Interviewer: A phenylalanine sits just before a strand in our target, a NIPSNAP domain-containing protein from Sulfobacillus, and a nanobody is modelled against it. Numbering runs sequentially along each chain, not by an antibody scheme.

The target is: MTRYIVEFRTNPGEGDKAMGLFRQMKEYFKNQHQKTLEVFYQAFGAPGTFQAVMDFESLAQLETLANAIRKDPAYQRLSDEARRVFTADSFSTSVYYQV

The starting nanobody is: EVQLVESGGGLVQAGESLRLSCAASGSTRIILEMGWYRQPPGKQREGVAAINLMSLTGYAESVKGRFAISKANAKNTVYLQMNSLRPEDTAVYYCKVSTLNDDYWGQGTQVTVSS

Here is the predicted structure of the unmutated complex.
Amino acid sequence: MTRYIVEFRTNPGEGDKAMGLFRQMKEYFKNQHQKTLEVFYQAFGAPGTFQAVMDFESLAQLETLANAIRKDPAYQRLSDEARRVFTADSFSTSVYYQV
Amino acid sequence: EVQLVESGGGLVQAGESLRLSCAASGSTRIILEMGWYRQPPGKQREGVAAINLMSLTGYAESVKGRFAISKANAKNTVYLQMNSLRPEDTAVYYCKVSTLNDDYWGQGTQVTVSS
Repeated sequence: MTRYIVEFRTNPGEGDKAMGLFRQMKEYFKNQHQKTLEVFYQAFGAPGTFQAVMDFESLAQLETLANAIRKDPAYQRLSDEARRVFTADSFSTSVYYQV
Repeated sequence: EVQLVESGGGLVQAGESLRLSCAASGSTRIILEMGWYRQPPGKQREGVAAINLMSLTGYAESVKGRFAISKANAKNTVYLQMNSLRPEDTAVYYCKVSTLNDDYWGQGTQVTVSS
């Protein structure tokens, strides 16, 4: 199992916009790609911190999805909205293998 | 094991544009994120723009709407299109590439914007 994680922070006051975006992203991946996106709020630690998690059977499956969404106008619209939530230093990406 | 080659810096007048590029070569693993940081004179290094393997992008507030990050996956190359440049954009710009194992930094390229 290959786990994709992106950790990010939201600006104060952006919580409602962020929650709307998370809902749309979850719907997009479920409906268009049969993938489940889970989003978690960090209840203890840095304020306004979230993780979005998606699991894959392999790194190759992840790469296939990444290539498919790059050219999809529907995804481009969602990622453009994410610019209001993400700054260059407010997110980081990790990939884990199950041991 | 990864070498970064930056290009595109220089001296320009306010309102003009520049395009930075950064090519990653060597023993490249899966690239998780590519991006640009800058260090203005006498200030700490700050993030400018980043793009991850799922094509999510992030920008510093001061550059939103003026700068655009993009990548060419076949070349492992990240670009920063910098439009409507201002004197406060003057800095050394650094490419950063994050792989599965490590982070790599470019040597930096000077961007100077005169009024």

Designer: Every structure and outcome here comes from computation, not from an assay. That phenylalanine, the target's F91, meets the nanobody's CDR1 and CDR2 loops. Each round changes the nanobody and is compared with the baseline, the best design so far.

Interviewer: We begin with T to S at position 57 in CDR2, where threonine grazes the target's R83, F86 and F91. Is that predicted to strengthen or weaken binding?

Designer: Neither; predicted binding stays about the same, and the baseline stands. Serine brushes the same residues plus A82, so threonine's methyl group probably adds little.

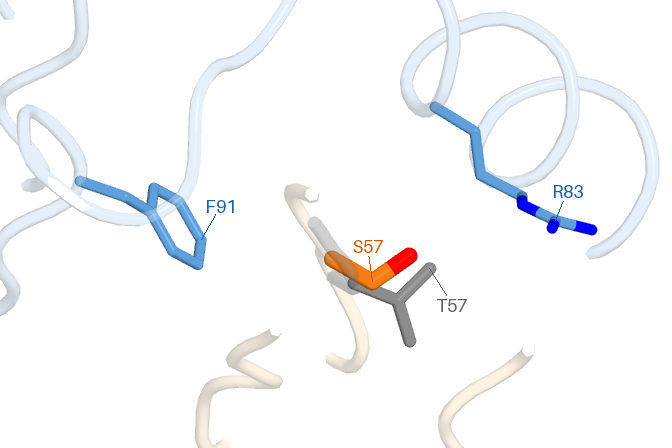
T to S at position 57, with the old side chain gray, the new one orange and the target's R83 and F91 blue. Throughout, dashed lines are the polar contacts of just the one model drawn; some don't hold up in repeat predictions, and the text doesn't count them.

Interviewer: Choose a label for N to T at position 52 in CDR2: beneficial, detrimental or neutral. The asparagine hydrogen-bonds to the target's Y4 and T93 and rests against F91.

Designer: Detrimental, by prediction. Threonine keeps the F91 contact without the hydrogen bonds, and the binder's E33 loses its bond to the target's T93 backbone. Threonine's polar group probably cannot reach as far.

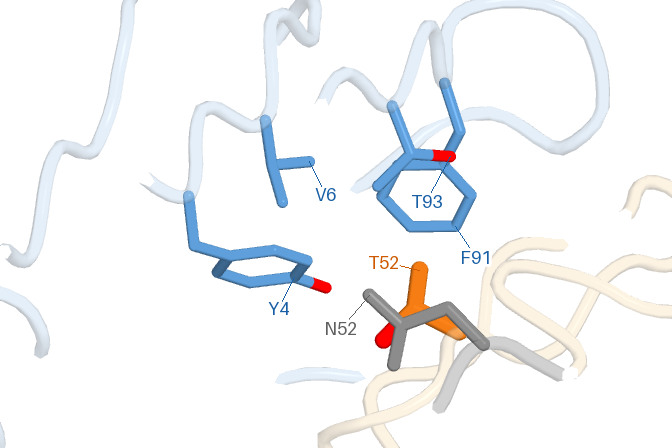
N to T at position 52, with the target's Y4, V6, F91 and T93.

Interviewer: Take N to H at position 52, replacing that same asparagine, with L to F at position 100, a CDR3 leucine touching the target's V95. Does the pair reduce affinity?

Designer: Yes, predicted affinity falls sharply. The nanobody cannot be placed reliably, so there are no contacts to interpret, and neither change can be singled out.

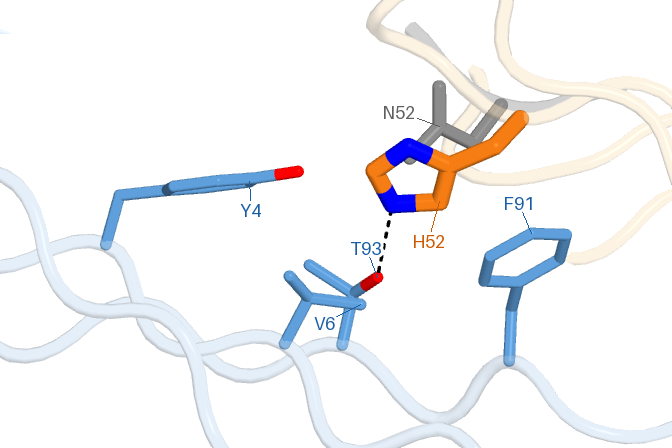
N to H at position 52, with the target's Y4, V6, F91 and T93.

Interviewer: Now L to V at position 56 and T to R at position 57. Leucine lies against the target's F86, while threonine skims R83, F86 and F91. Stronger or weaker?

Designer: Predicted to be weaker. Valine still meets F86, and arginine hydrogen-bonds to the target's S79. Valine may fill the space less well, or arginine may be awkward to accommodate.

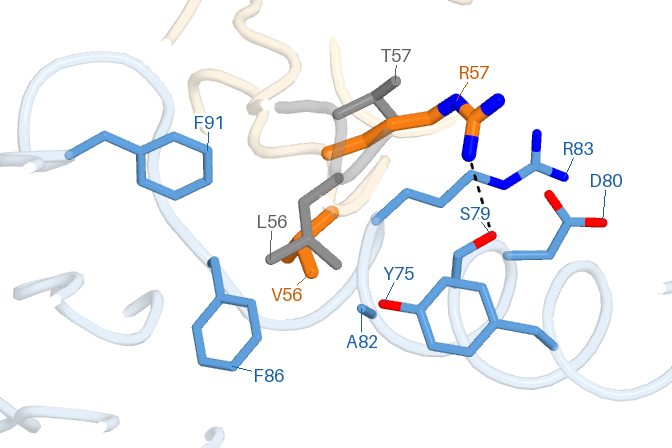
L to V at position 56 and T to R at position 57, with the target's S79, R83, F86 and F91.

Interviewer: Which label fits A to W at position 50, where the CDR2 alanine sits against the target's F91?

Designer: Detrimental, in the prediction. Tryptophan meets the target's A88 and D89 instead, and the binder's E33 and N52 also lose their packing against F91. The large ring probably crowds a spot that suits a small residue.

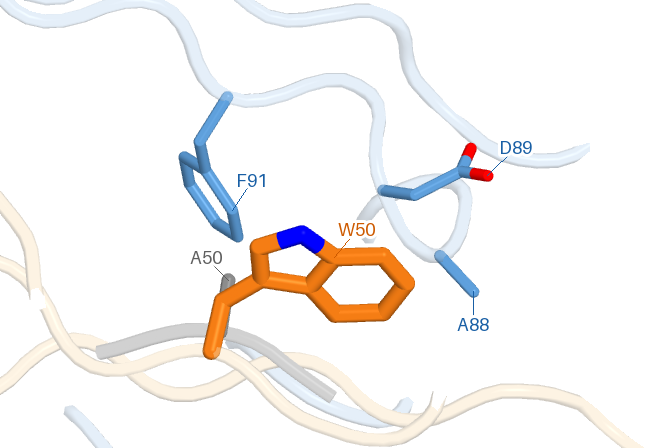
A to W at position 50, with the target's A88, D89 and F91.

Interviewer: In CDR1, E33 lies along the target's F91, S92 and T93, hydrogen-bonding to T93's side chain and backbone. Does E to Q at position 33 reduce affinity?

Designer: No, predicted affinity increases, and Q33 enters the baseline. Glutamine keeps the bonds to T93 and adds one to the F91 backbone. Its amide can donate hydrogen bonds as well as accept them, which likely suits exposed backbone better than glutamate does.

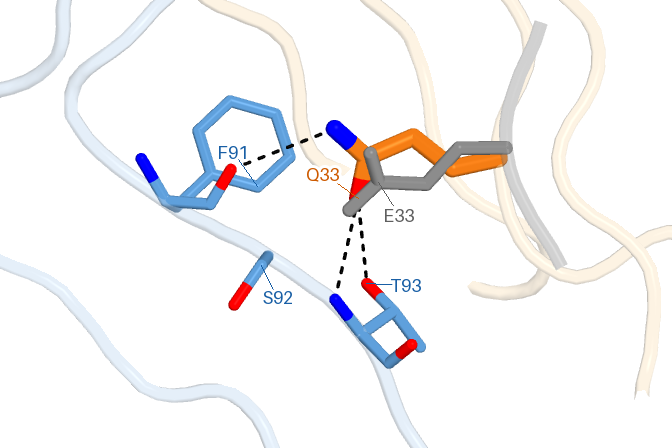
E to Q at position 33, with the target's F91, S92 and T93.

Interviewer: With Q33 present, N to T at position 52 again replaces the asparagine linking the target's Y4 and T93. Does binding strengthen or weaken?

Designer: It is predicted to weaken greatly. Threonine touches F91 but drops those links, and the binder's Q33 loses its bond to the T93 backbone. That suggests asparagine also helps hold position 33 against the strand.

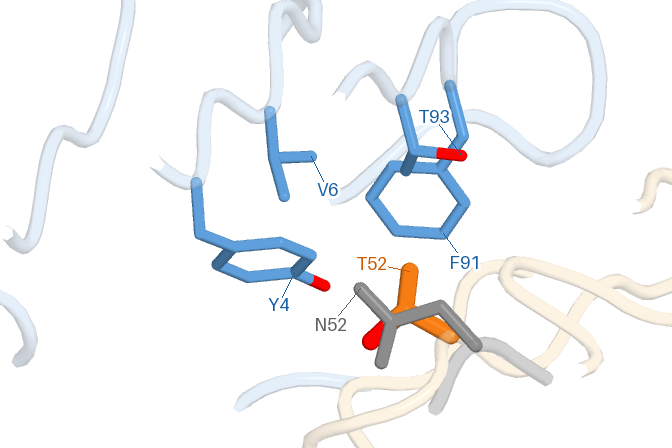
N to T at position 52, with the target's Y4, V6, F91 and T93.

Interviewer: How would you label T to I at position 28, a CDR1 residue with no lasting target contact?

Designer: Beneficial, as computed, so I28 joins the baseline. Isoleucine makes no lasting contact either, so the contacts do not explain the gain.

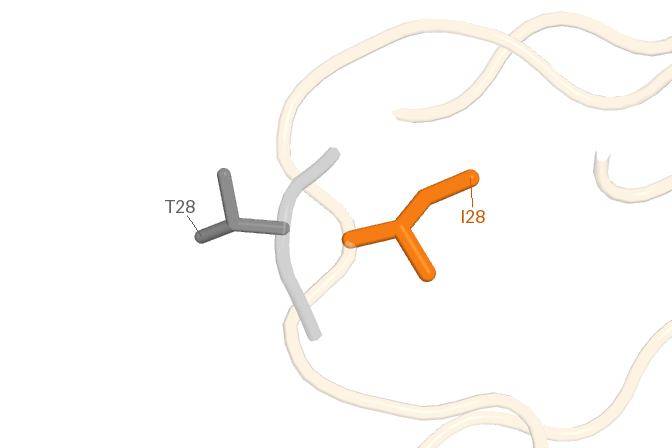
T to I at position 28, with no target residue near enough to draw.

Interviewer: This round has Q to E at position 33 and L to Q at position 56. Q33 bonds to the target's F91 and T93; L56 grazes its V6, M25, Y75, A82 and F91. Does affinity drop?

Designer: Yes, modelled affinity drops steeply. Glutamate keeps the bond to T93's side chain but loses the backbone bonds, while the new glutamine rests on F91. Undoing the earlier gain probably hurts, and a polar group in greasy surroundings may add to the cost.

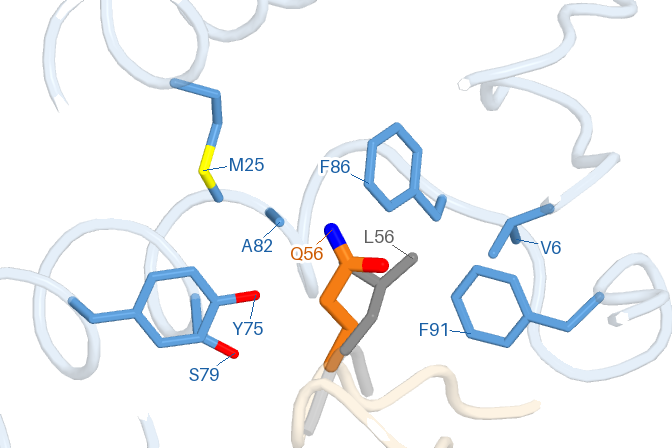
L to Q at position 56, with the target's V6, M25, Y75, A82 and F91.

Interviewer: Consider Q to S at position 33, replacing the same glutamine, with M to L at position 54. That CDR2 methionine nestles among the target's Y4, L65, A66 and I69, its backbone bonded to Y75. Stronger or weaker?

Designer: Predicted to be much weaker. Serine, probably too short, makes no stable contact, and the binder's N52 loses its bond to the target's T93. Leucine keeps methionine's contacts except L65. Either change could contribute.

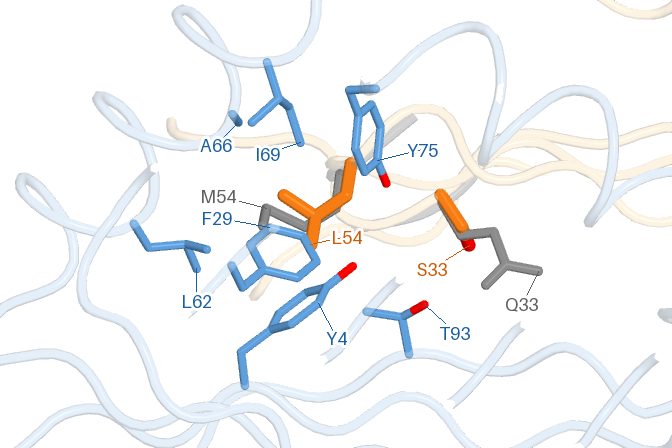
Q to S at position 33 and M to L at position 54, with the target's Y4, A66, I69, Y75 and T93.

Interviewer: Choose a label for Y to T at position 59 with S to K at position 98. The tyrosine leans on the target's R83 and pairs backbone to backbone with F86; the CDR3 serine has no regular partner.

Designer: Beneficial, by prediction, and both enter the baseline. Threonine keeps the F86 pairing and hydrogen-bonds to R83's backbone, while lysine bonds to the target's T93 backbone. The binder's K64 gains a salt bridge to the target's E14. These polar links plausibly outweigh some lost packing on T93 and V95, though the credit cannot be divided.

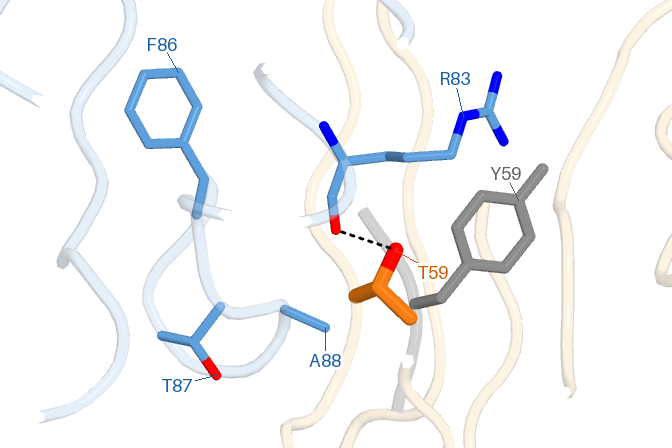
Y to T at position 59, with the target's R83, F86, T87 and A88.

Interviewer: The binder's T57 now rests against the target's R83. Does T to S at position 57 reduce affinity here?

Designer: No, predicted affinity seems steady, and the baseline keeps threonine. Serine only brushes the target's A82, R83, F86 and F91, so the closer R83 contact appears dispensable.

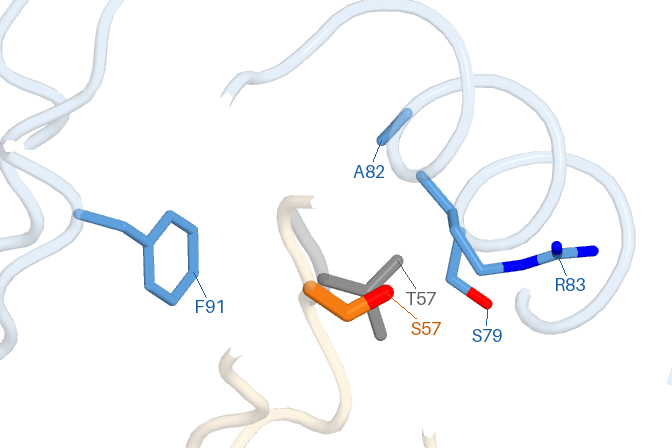
T to S at position 57, with the target's S79, A82, R83 and F91.

Interviewer: Next come I to Y at position 51 and L to I at position 56. I51 has no stable target contact, and L56 now sits against the target's V6, F86 and F91. Is binding strengthened or weakened?

Designer: Greatly weakened, in the prediction. Tyrosine skims the target's R70, and isoleucine meets its S79, A82 and F91. The binder's Q33 loses its bonds to the target's backbone. Perhaps the bulky tyrosine displaces the loops, though this round does not isolate it.

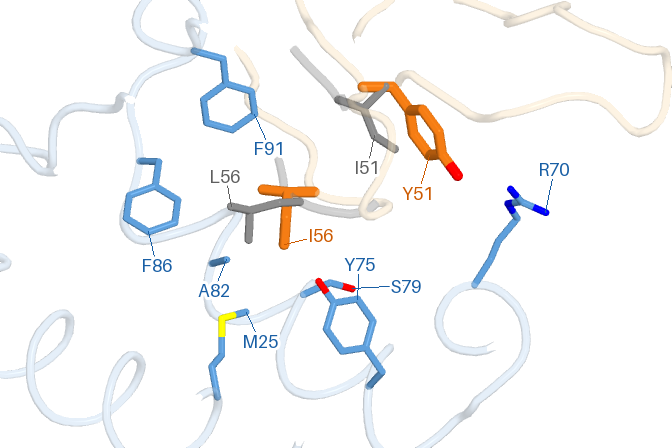
I to Y at position 51 and L to I at position 56, with the target's R70, S79, A82 and F91.

Interviewer: What label goes to N to W at position 52? Asparagine still bonds to the target's Y4 and T93 and lies against F91 and T93.

Designer: Strongly detrimental, as computed, with no dependable bound arrangement. Tryptophan is probably too large for the space and cannot reproduce the amide's bonding.

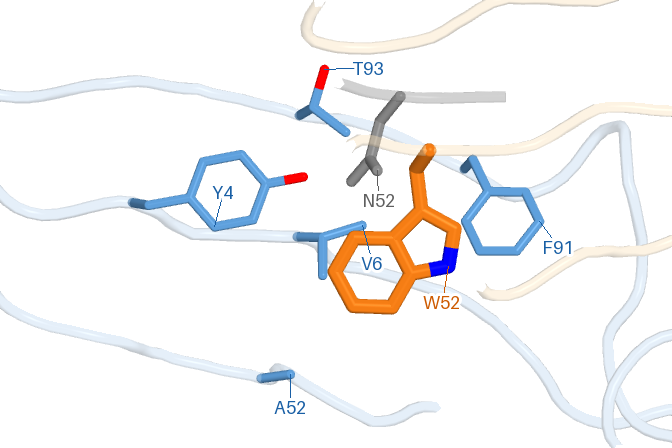
N to W at position 52, with the target's Y4, V6, F91 and T93.

Interviewer: Does L to I at position 56 alone reduce affinity, given leucine's contacts with the target's V6, F86 and F91?

Designer: No, computed affinity holds about level, and leucine stays. Isoleucine keeps F86 and F91, trading V6 for S79. A similar hydrophobe seems acceptable, which points to the binder's Y51, or the combination, for the earlier loss.

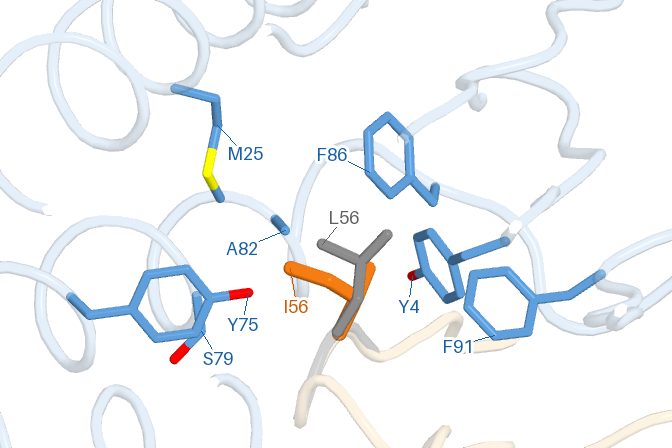
L to I at position 56, with the target's S79, F86 and F91.

Interviewer: And T to N at position 57, where threonine leans on the target's R83: stronger or weaker?

Designer: Predicted to be weaker. Asparagine also leans on R83, so the contacts leave this unexplained. Since serine is tolerated, the position may prefer a small hydroxyl side chain.

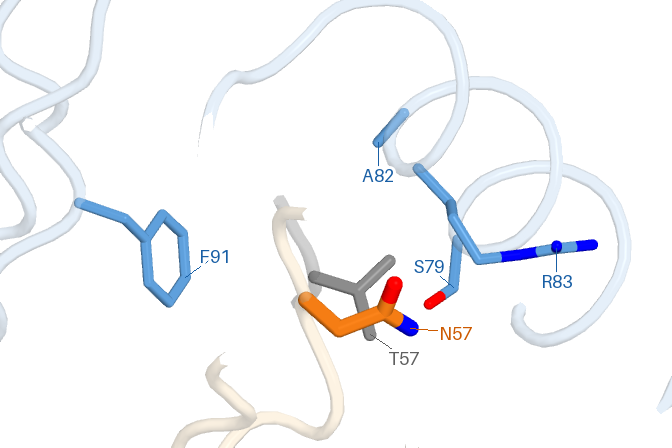
T to N at position 57, with the target's S79, A82, R83 and F91.

Interviewer: Label L to F at position 32 with L to R at position 53. L32 touches the target's S94 and V95, and L53 its Y4 and L62.

Designer: Strongly detrimental, by prediction. Phenylalanine meets the target's L59 and V95, while arginine leaves Y4 and L62 for a salt bridge with E63. That charge pair may not repay the lost hydrophobic packing, but phenylalanine could share the blame.

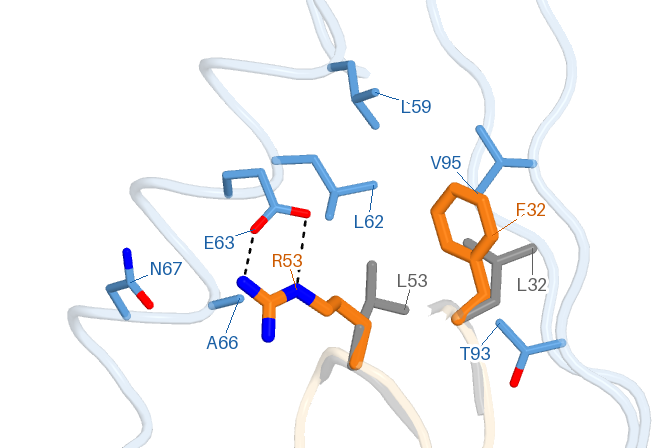
L to F at position 32 and L to R at position 53, with the target's L59, L62, E63 and V95.

Interviewer: Take Q to W at position 33 and M to F at position 54. Q33 bonds to the target's F91 and T93, and M54 sits among its Y4, F29, L65, A66 and I69. Does affinity decrease?

Designer: Yes, predicted affinity decreases sharply. Tryptophan merely grazes F91 and T93, and the binder's N52 loses its hold on T93. Phenylalanine keeps methionine's contacts except F29. The broken hydrogen bonds are the likelier cause, though neither change is isolated.

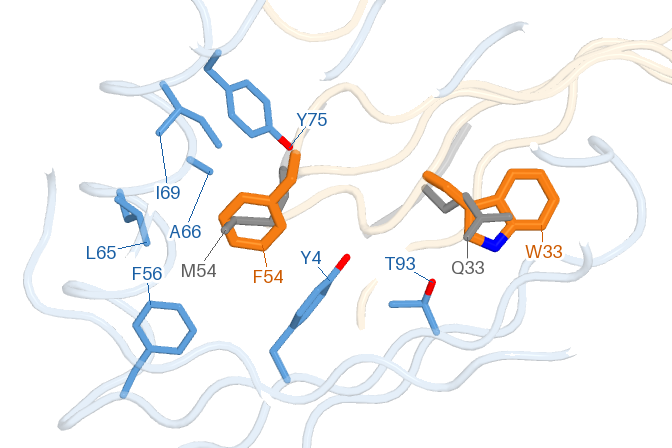
Q to W at position 33 and M to F at position 54, with the target's Y4, L65, A66, I69 and T93.

Interviewer: Which design comes out best overall?

Designer: The one carrying I28, Q33, T59 and K98. It is predicted to bind far better than the start, with a confidently modelled interface.

Its sequence is: EVQLVESGGGLVQAGESLRLSCAASGSIRIILQMGWYRQPPGKQREGVAAINLMSLTGTAESVKGRFAISKANAKNTVYLQMNSLRPEDTAVYYCKVKTLNDDYWGQGTQVTVSS

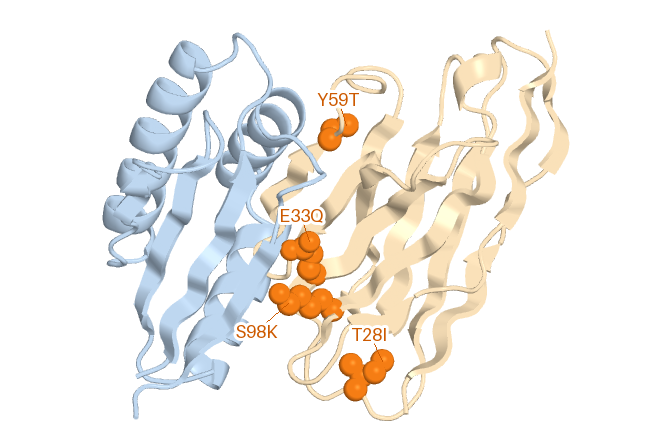
The whole final complex, with the target pale blue, the binder pale orange and side chains that differ from the start as orange spheres.

Interviewer: So what does this target want from a binder?

Designer: The predictions favor neutral amides at the centre: Q33 bonding to the target's backbone at F91 and T93, and N52 linking its Y4 and T93, with a small A50 alongside. They also favor keeping CDR2's hydrophobic residues: L53 against the target's Y4 and L62, M54 among its helices, and leucine or isoleucine at 56 against its F86 and F91. Position 57 takes threonine or serine. T59 and K98, favored as a pair, bond to more target backbone, while I28 helps for no visible reason.

The predictions argue against swapping N52 for threonine or a ring, putting bulk at 50, or placing asparagine at 57. Less certainly, because the evidence comes from paired changes, they disfavor serine or tryptophan at 33, tyrosine at 51, and charged or polar side chains at 53 and 56.